# Mutations in an antibody Fv against a Bacteroidales AraC family protein

The target was an AraC family helix-turn-helix regulatory protein from Bacteroidales, possibly a single domain of it.

Target sequence: MSSTAYSSTNSTVESNEPVSKVYTYLFNHYKEKITLREIADYVKQNPSALCRYFRQRTDKSIFQCLAEIRVEHACKLLSYSNLSVSQIAYESGYGNVPYFIKQFESVTQHTPKEYRNQIENIK

Starting Fv, numbered sequentially along each chain: VH: QVQLVQSGAEVKKPGSSVKVSCKASGYIFSSPPIHWVRQAPGQGLEWMGVINKGEGGADYNQRFKGRVTITADESTSTAYMELSSLRSEDTAVYYCARLGFIYLYLDYWGQGTLVTVSS VL: DIVMTQTPLSLSVTPGQPASISCRSSRSLVTKGGTNYLHWYLQKPGQSPQLLIYKVSNLYIGVPDRFSGSGSGTDFTLKISRVEAEDVGVYYCSQTNINSATFGQGTKLEIK

Predicted structure:
Amino acid sequence: MSSTAYSSTNSTVESNEPVSKVYTYLFNHYKEKITLREIADYVKQNPSALCRYFRQRTDKSIFQCLAEIRVEHACKLLSYSNLSVSQIAYESGYGNVPYFIKQFESVTQHTPKEYRNQIENIK
Amino acid sequence: QVQLVQSGAEVKKPGSSVKVSCKASGYIFSSPPIHWVRQAPGQGLEWMGVINKGEGGADYNQRFKGRVTITADESTSTAYMELSSLRSEDTAVYYCARLGFIYLYLDYWGQGTLVTVSS
Amino acid sequence: DIVMTQTPLSLSVTPGQPASISCRSSRSLVTKGGTNYLHWYLQKPGQSPQLLIYKVSNLYIGVPDRFSGSGSGTDFTLKISRVEAEDVGVYYCSQTNINSATFGQGTKLEIK
């Protein structure tokens, strides 16, 4: 295991089965529209209970994690392609370009255009 | 959940080549850049190169004078680093590490592969 | 090429006392967008490096809040407010991106 934990407790992996299932669902479906009900059905838990459990275990909401997954994919596309910001939004699972830009800024502290320019300037 | 697992330690003779593998497992985005970094005994970290999916595919530290080749096999989620014309000063632990696109940092590192070059 | 220079290269600290490590880059790390992609890694004895601080001042998940980072441009600092035994190892400042990476020489932290 490539550990990122500063202090080696190692107790969290086995107790994360519902969290692991949520991540599995998100990684398989992030390019599509996702509802909480769909995730809860996959994990076989009540939606409200799942949200509380996930936040308690991860300190993030399920949809914050989804945004990070989508934005990571968008960063890959900005780095490796000449696709427009609009095309990248749709390829990353967003149906609304202004919303994508807000989410991207929230996660990266940059607009998609700024991010692409910085990658080009670092080269 | 995310792991980078490297191939085992190797003992090599001067003049030969070594190829180290780095297999990604767990929930990982496809084809992240994989950096290769080595560390000679008692020394600091030395960047060797990176495999990415941009133009050119791979970028190298010129200190290795074309002796290093970095490749990837997407079907097996495995990156490779090959170092040729080995010298005794190439004795080191060789690491692979994944670049996270959001913050451009190396968040997951392999366990390291000791390569010993001796007669 | 960017050169990262760390000072000191070694320090020995009494447990509970603060520690400070400096990193200087040969060129400004600020891109046109105003971002510093300067990170700190810790390599504990016998382990692979692990990410500690990213983008100058952000603690990676699970890193204790006794760690902090600061700086901009060419001058960056990592501080430990109260050193503990688990903090022993070699600290590296670094800039990494999609096509290159650069590391400082490392700063070895030991307990007196």
């Amino acid at each position: 295991m490539s550990s990122t934990a500063y202090s080696s407790t190692n107790s969290t992996v086995e107790s994360n089965e519902p969290v692991s299932k949520v991540y599995t669902y998100l990684f398989n479906h992030y390019k599509e529209k996702i509802t909480l009900r769909e995730i809860a059905d996959y994990v076989k838990q009540n939606p409200s209970a799942l949200c509380r459990y996930f936040r308690q275990r991860t300190d993030k909401s399920i949809f914050q994690c989804l945004a990070e997954i989508r934005v990571e994919h968008a960063c890959k596309l900005l780095s490796y392609s000449n696709l427009s910001v609009s095309q990248i939004a749709y390829e990353s699972g967003y149906g609304n370009v202004p919303y994508f830009i807000k989410q991207f800024e929230s996660v990266t502290q940059h607009t998609p255009k700024e991010y692409r320019n910085q990658i080009e300037n670092i080269k | 959940q995310v792991q980078l697992v490297q191939s085992g330690a190797e003992v090599k003779k001067p003049g030969s080549s070594v190829k180290v593998s780095c297999k990604a497992s767990g929930y990982i985005f496809s084809s992240p850049p994989i950096h290769w970094v080595r560390q000679a005994p008692g020394q600091g970290l030395e960047w060797m190169g990176v495999i990415n999916k941009g133009e050119g595919g791979a970028d190298y530290n010129q200190r290795f004078k074309g002796r290093v080749t970095i490749t990837a096999d997407e079907s097996t989620s495995t990156a490779y680093m090959e170092l040729s014309s080995l010298r005794s000063e190439d004795t080191a632990v060789y690491y692979c590490a994944r670049l996270g696109f959001i913050y451009l940092y190396l968040d997951y590192w392999g366990q390291g592969t000791l390569v010993t070059v001796s007669s | 090429d960017i050169v990262m220079t760390q000072t000191p290269l070694s320090l020995s600290v009494t447990p509970g006392q603060p520690a400070s490590i400096s990193c200087r880059s040969s060129r400004s790390l600020v891109t046109k967008g105003g971002t510093n992609y300067l990170h700190w890694y810790l390599q504990k004895p016998g382990q692979s490096p692990q990410l500690l601080i990213y983008k100058v001042s952000n603690l990676y998940i699970g890193v204790p809040d006794r760690f902090s980072g600061s700086g901009s441009g060419t001058d960056f600092t990592l501080k430990i407010s109260r050193v503990e035994a688990e903090d022993v190892g070699v600290y590296y400042c670094s800039q990494t991106n999609i096509n290159s990476a650069t590391f400082g020489q490392g700063t070895k932290l030991e307990i007196k």

All structures and changes in binding described here were predicted, not measured.

## VH S31D

VH S31, in CDR-H1, grazed target K76. With S31D, the binder may well have bound more avidly, and this design became the reference for the next comparison. D31 also only grazed K76, so the contacts did not explain the gain, though attraction between carboxylate and lysine was a plausible cause.

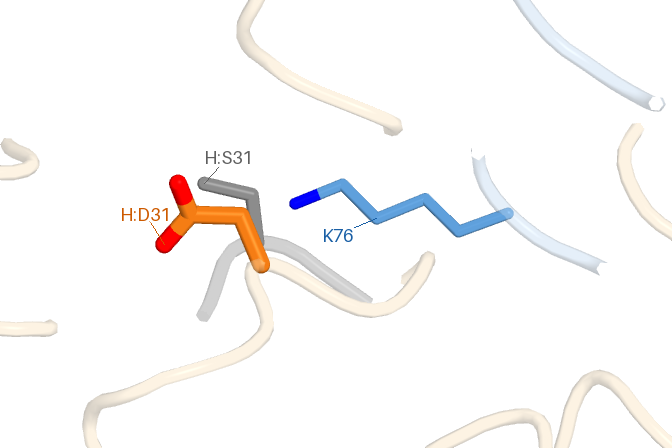
VH S31D beside target K76, with the old side chain gray, the new one orange and target residues blue. Here and below, any dashes link polar atoms that lie close in one sampled model; the text follows the consensus of the predictions, so the two can differ.

## VH N52E, VH L104Y and VL I98Q

VH N52, in CDR-H2, rested against target Y80, while VH L104 in CDR-H3 and VL I98 in CDR-L3 both met target I119. The predicted consequence for complex formation was a large loss, and the reference stood. No reliable binding arrangement emerged. Disrupting the hydrophobic cover of I119 may have contributed, but this design could not separate the mutations.

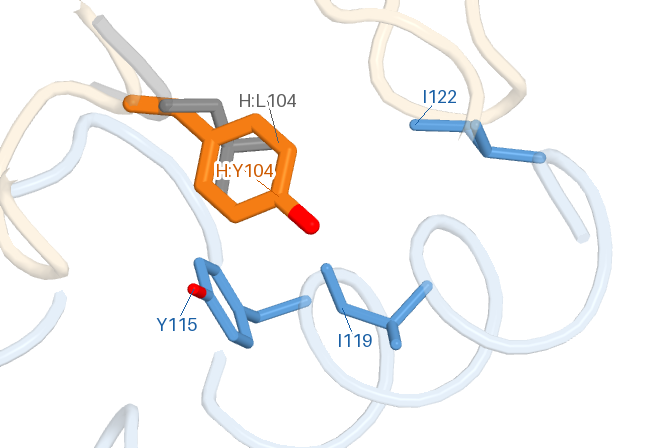
VH L104Y, laid onto the reference's pose, with target Y115, I119 and I122.

## VL Y37W

VL Y37, in CDR-L1, hydrogen-bonded to target Q118. Y37W was predicted to roughly preserve affinity and was not kept. Tryptophan packed against target Q118 and I122 without that bond, and VL T35 lost its hydrogen bond to target H110. Added packing perhaps offset the polar losses.

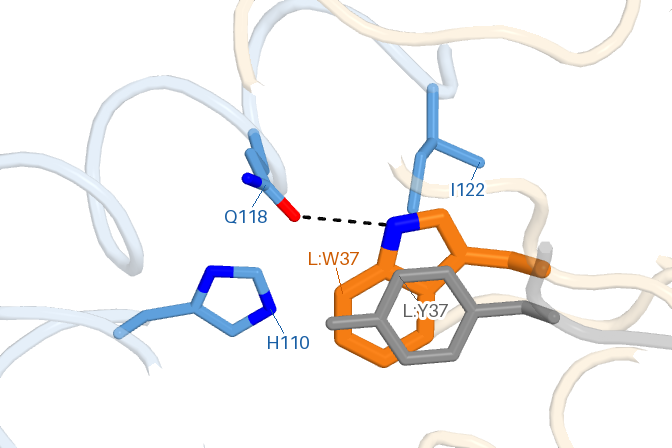
VL Y37W with target H110, Q118 and I122.

## VH L104Y

VH L104, against target I119, was now mutated alone. Modelled binding was far looser, and the reference stayed. Tyrosine packed against target I119 and I122 and hydrogen-bonded to target S79, but VL T31 lost target Q118 and VL T35 its bond to target H110. The larger ring probably disturbed the seating of CDR-L1. This mutation could by itself have accounted for the earlier triple mutant's loss.

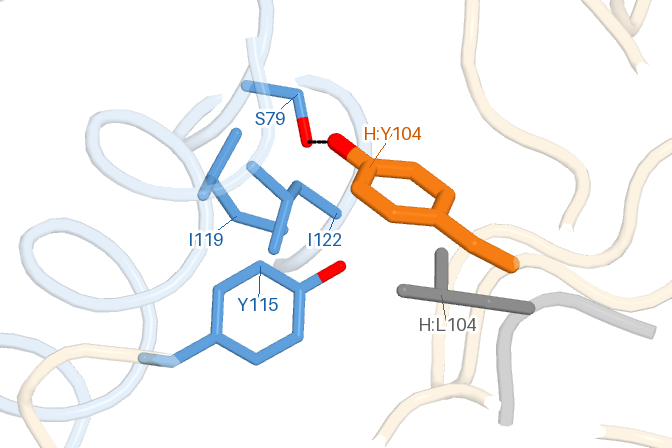
VH L104Y with target S79, Y115, I119 and I122.

## VL G33Y

VL G33, in CDR-L1, only brushed target Q118. With G33Y, the Fv was expected to bind more avidly, and it became the reference. Tyrosine lay against target H110, E114, N117 and Q118 and hydrogen-bonded to N117, while VL Y37 gained packing with Q118. A ring with a hydroxyl likely suited this polar, largely helical surface, which glycine had left uncovered.

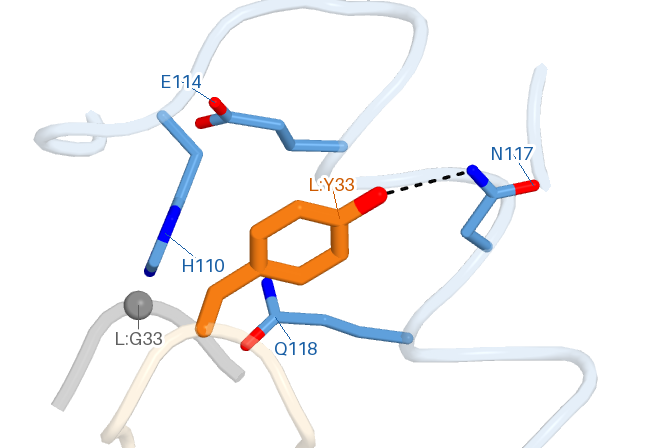
VL G33Y with target H110, E114, N117 and Q118.

## VH F101L, VH Y108G and VL N99I

In CDR-H3, VH F101 packed against target E72, C75, K76 and Y80, its backbone hydrogen-bonding to target E72 and Y115, and VH Y108 touched target S2 and S3. VL N99, in CDR-L3, skimmed target K123. The computed effect on complex formation was a gain, and all three mutations were carried forward.

VH L101 kept the backbone bonds and the packing with C75 and K76, G108 had no lasting contact, and VL I99 met target I122. VH R98 gained a salt bridge to target E72, and VH S30 packed against K76. The new hydrophobic pairing at I122 may have helped, but no mutation could be credited alone.

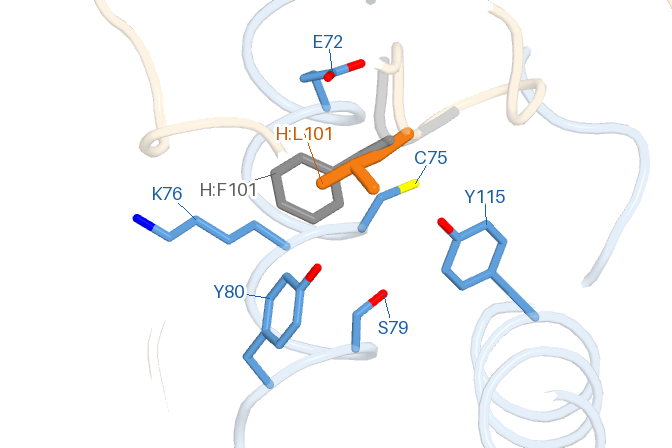
VH F101L with target E72, C75, K76, S79, Y80 and Y115.

## VH P33Y

VH P33, in CDR-H1, lightly touched target Y80. Compared with the reference, P33Y was predicted to reduce affinity sharply and was dropped. Tyrosine merely grazed target S79, and the binder shifted. Despite new contacts elsewhere, VH F29 lost target F27, VH S30 its packing with target K76, and VH N52 its hydrogen bond to Y80. Proline's compactness or backbone restraint probably mattered more than its own contact.

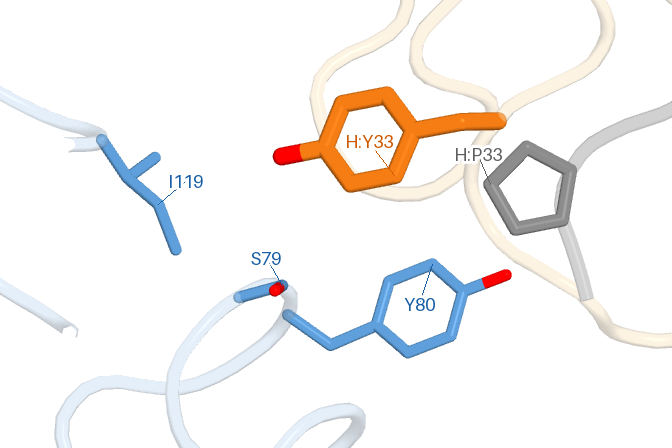
VH P33Y with target S79, Y80 and I119.

## VH I102F, VH Y103D and VL K32R

In CDR-H3, VH I102 sat against target V71, E72, V107 and T108, and VH Y103 hydrogen-bonded to the backbone of V107. VL K32, in CDR-L1, brushed target N121. This design bound far more loosely in the prediction and was set aside.

VH F102 extended to target E68 and C75, D103 only skimmed T108, and VL R32 grazed target N117 and N121. The binder moved, losing the VH L101 backbone bond to E72 and the VL T35 bond to target H110. Excess bulk at 102 or negative charge at 103 could have been responsible.

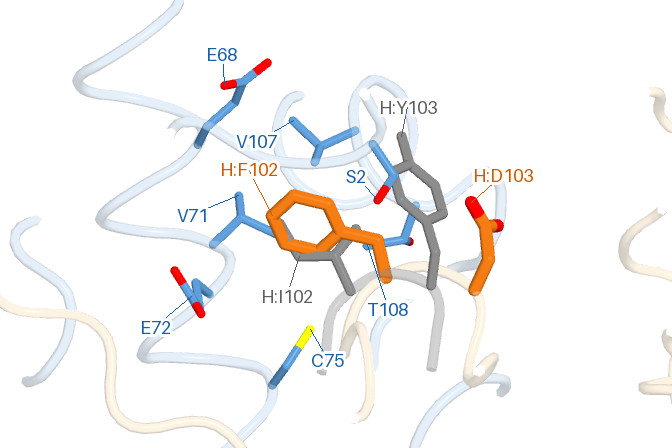
VH I102F and Y103D with target S2, E68, V71, E72, C75, V107 and T108.

## VL K55Q

VL K55, in CDR-L2, hydrogen-bonded to target Q109. With K55Q, the binder may well have bound much as before, so the reference was unchanged. Glutamine made no persistent contact, and VH S30 lost its packing with target K76. The lysine's bond to this loop apparently contributed little.

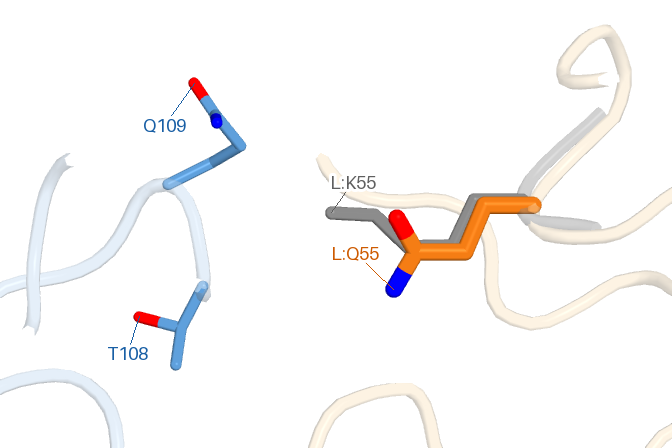
VL K55Q with target T108 and Q109.

## VH Y103N and VH G108Y

VH Y103 bonded to the backbone of target V107, whereas VH G108, mutated here back to its original tyrosine, had no stable contact. The predicted result was a gain in complex formation, making this the reference.

Neither new residue held the target steadily. VH I28 replaced VH F29 against target F27, VH D31 replaced VH S30 against target K76, and the VH R98 salt bridge disappeared. These exchanges did not clearly explain the gain, which may have come indirectly through the shape of CDR-H3.

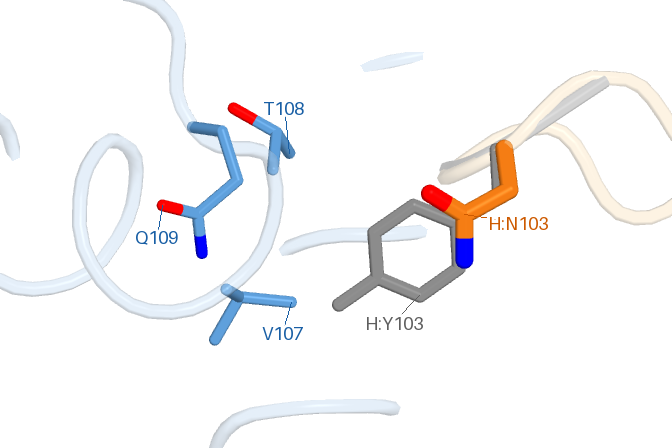
VH Y103N with target V107, T108 and Q109.

## VH Y27E and VH L99I

VH Y27, in CDR-H1, brushed target F27, and VH L99, in CDR-H3, brushed target E72. The pair was predicted to reduce affinity and was not adopted. VH E27 packed against target Y23 and F27, VH I99 still hardly reached E72, and VL Q50 picked up target A5. However, VH I28 lost F27 and VH D31 lost target K76. A charge beside aromatic rings may have unsettled CDR-H1, though L99I could also have contributed.

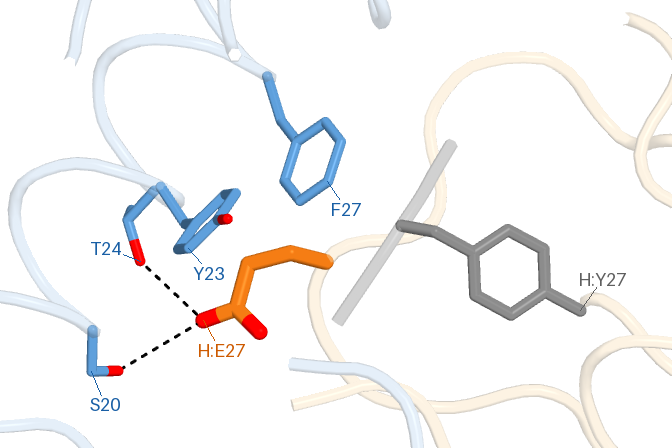
VH Y27E with target S20, Y23, T24 and F27.

## VH N52Q

VH N52 both packed against and hydrogen-bonded to target Y80. With N52Q, modelled binding was about as tight as that of the reference, which was retained. The longer amide kept only the packing. VH F29 gained target E72, while VH I28 lost target F27 and VH D31 lost target K76. The hydrogen bond thus seemed dispensable.

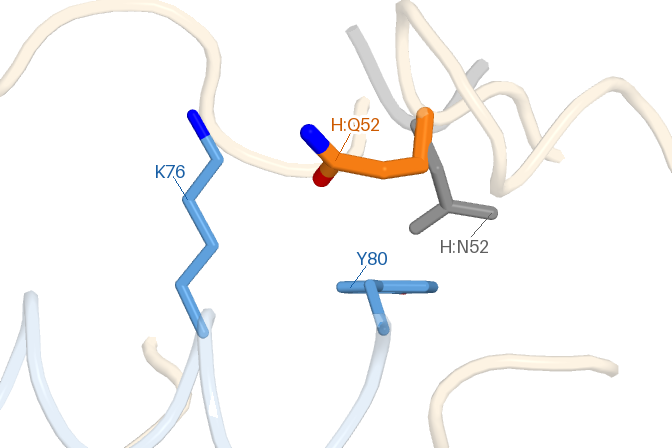
VH N52Q with target K76 and Y80.

## VH G100P

VH G100, in CDR-H3, grazed target E72. With G100P, the Fv was expected to bind about as avidly, and the mutation was not kept. Proline likewise grazed E72, and VH L104 lost target I119. The loop seemed to tolerate the restraint without net benefit.

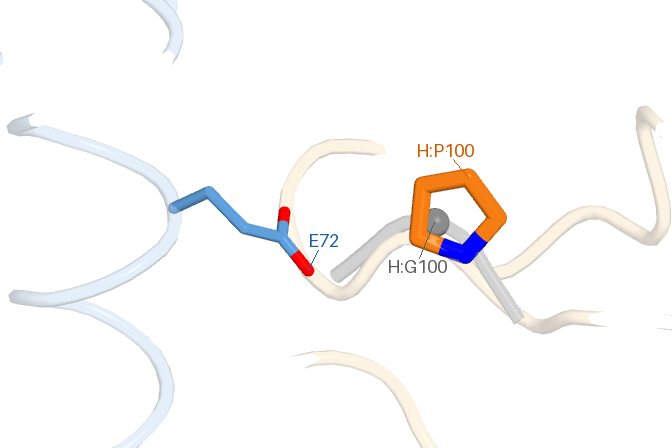
VH G100P beside target E72.

## VH L101D, VH I102L and VL T35F

VH L101 packed against target E72, C75 and K76, with backbone bonds to target E72 and Y115. VH I102 met target E72, V107 and T108, and VL T35, in CDR-L1, hydrogen-bonded to target H110. The computed consequence for complex formation was a large loss, and the reference stood. The binder could not be placed reliably. A carboxylate beside E72 was a likely problem, but the reshaped side chain at 102 and the lost hydroxyl at 35 were also candidates.

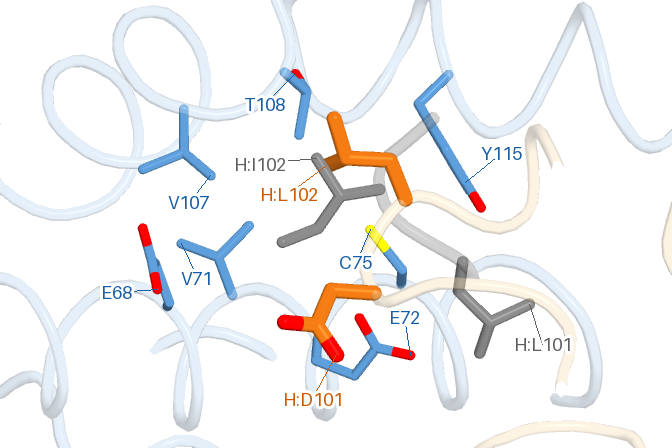
VH I102L and L101D, laid onto the reference's pose, with target E68, V71, E72, C75, V107, T108 and Y115.

## The resulting Fv

The best design carried VH S31D, F101L and Y103N with VL G33Y and N99I. It was predicted to bind far better than the starting Fv, through a confidently modelled interface.

Final sequence: VH: QVQLVQSGAEVKKPGSSVKVSCKASGYIFSDPPIHWVRQAPGQGLEWMGVINKGEGGADYNQRFKGRVTITADESTSTAYMELSSLRSEDTAVYYCARLGLINLYLDYWGQGTLVTVSS VL: DIVMTQTPLSLSVTPGQPASISCRSSRSLVTKYGTNYLHWYLQKPGQSPQLLIYKVSNLYIGVPDRFSGSGSGTDFTLKISRVEAEDVGVYYCSQTNIISATFGQGTKLEIK

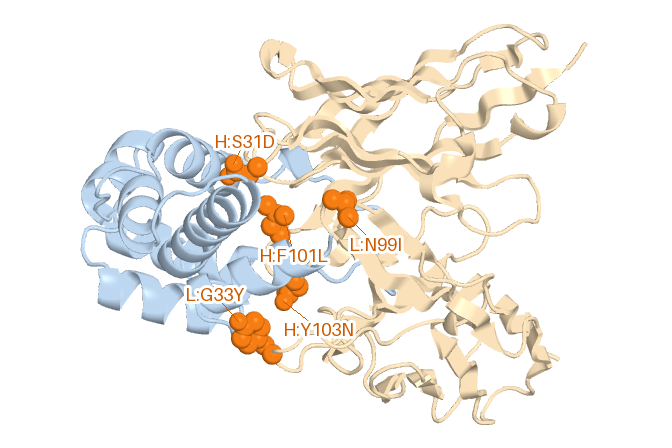
The final complex, with the target pale blue, the binder pale orange and side chains that differ from the start as orange spheres.

## What the predictions favored

The predictions favored aliphatic side chains in CDR-H3: VH L101 against target C75 and K76, with backbone bonds to target E72 and Y115; VH I102 against target V107 and T108; and VH L104 against target I119. VL I98 and I99 extended this cover over target I119 and I122.

Around that core, the isolated gains came from acidic VH D31, finally near target H73 and K76, and aromatic VL Y33 along target E114, N117 and Q118. VL T31 and Y37 hydrogen-bonded to Q118, and an amide at VH 52 suited target Y80. VL framework residues also surrounded target Y6, a contact no mutation tested. The VL T35 bond to target H110 was lost in several much poorer designs, but also in a neutral one.

The predictions argued most clearly against tyrosine at VH 33 or 104. Acidic residues at VH 27, 52, 101 or 103, and phenylalanine at VH 102 or VL 35, were suspect only as parts of unfavorable combinations. Added bulk seemed useful where it covered free surface without displacing neighboring contacts.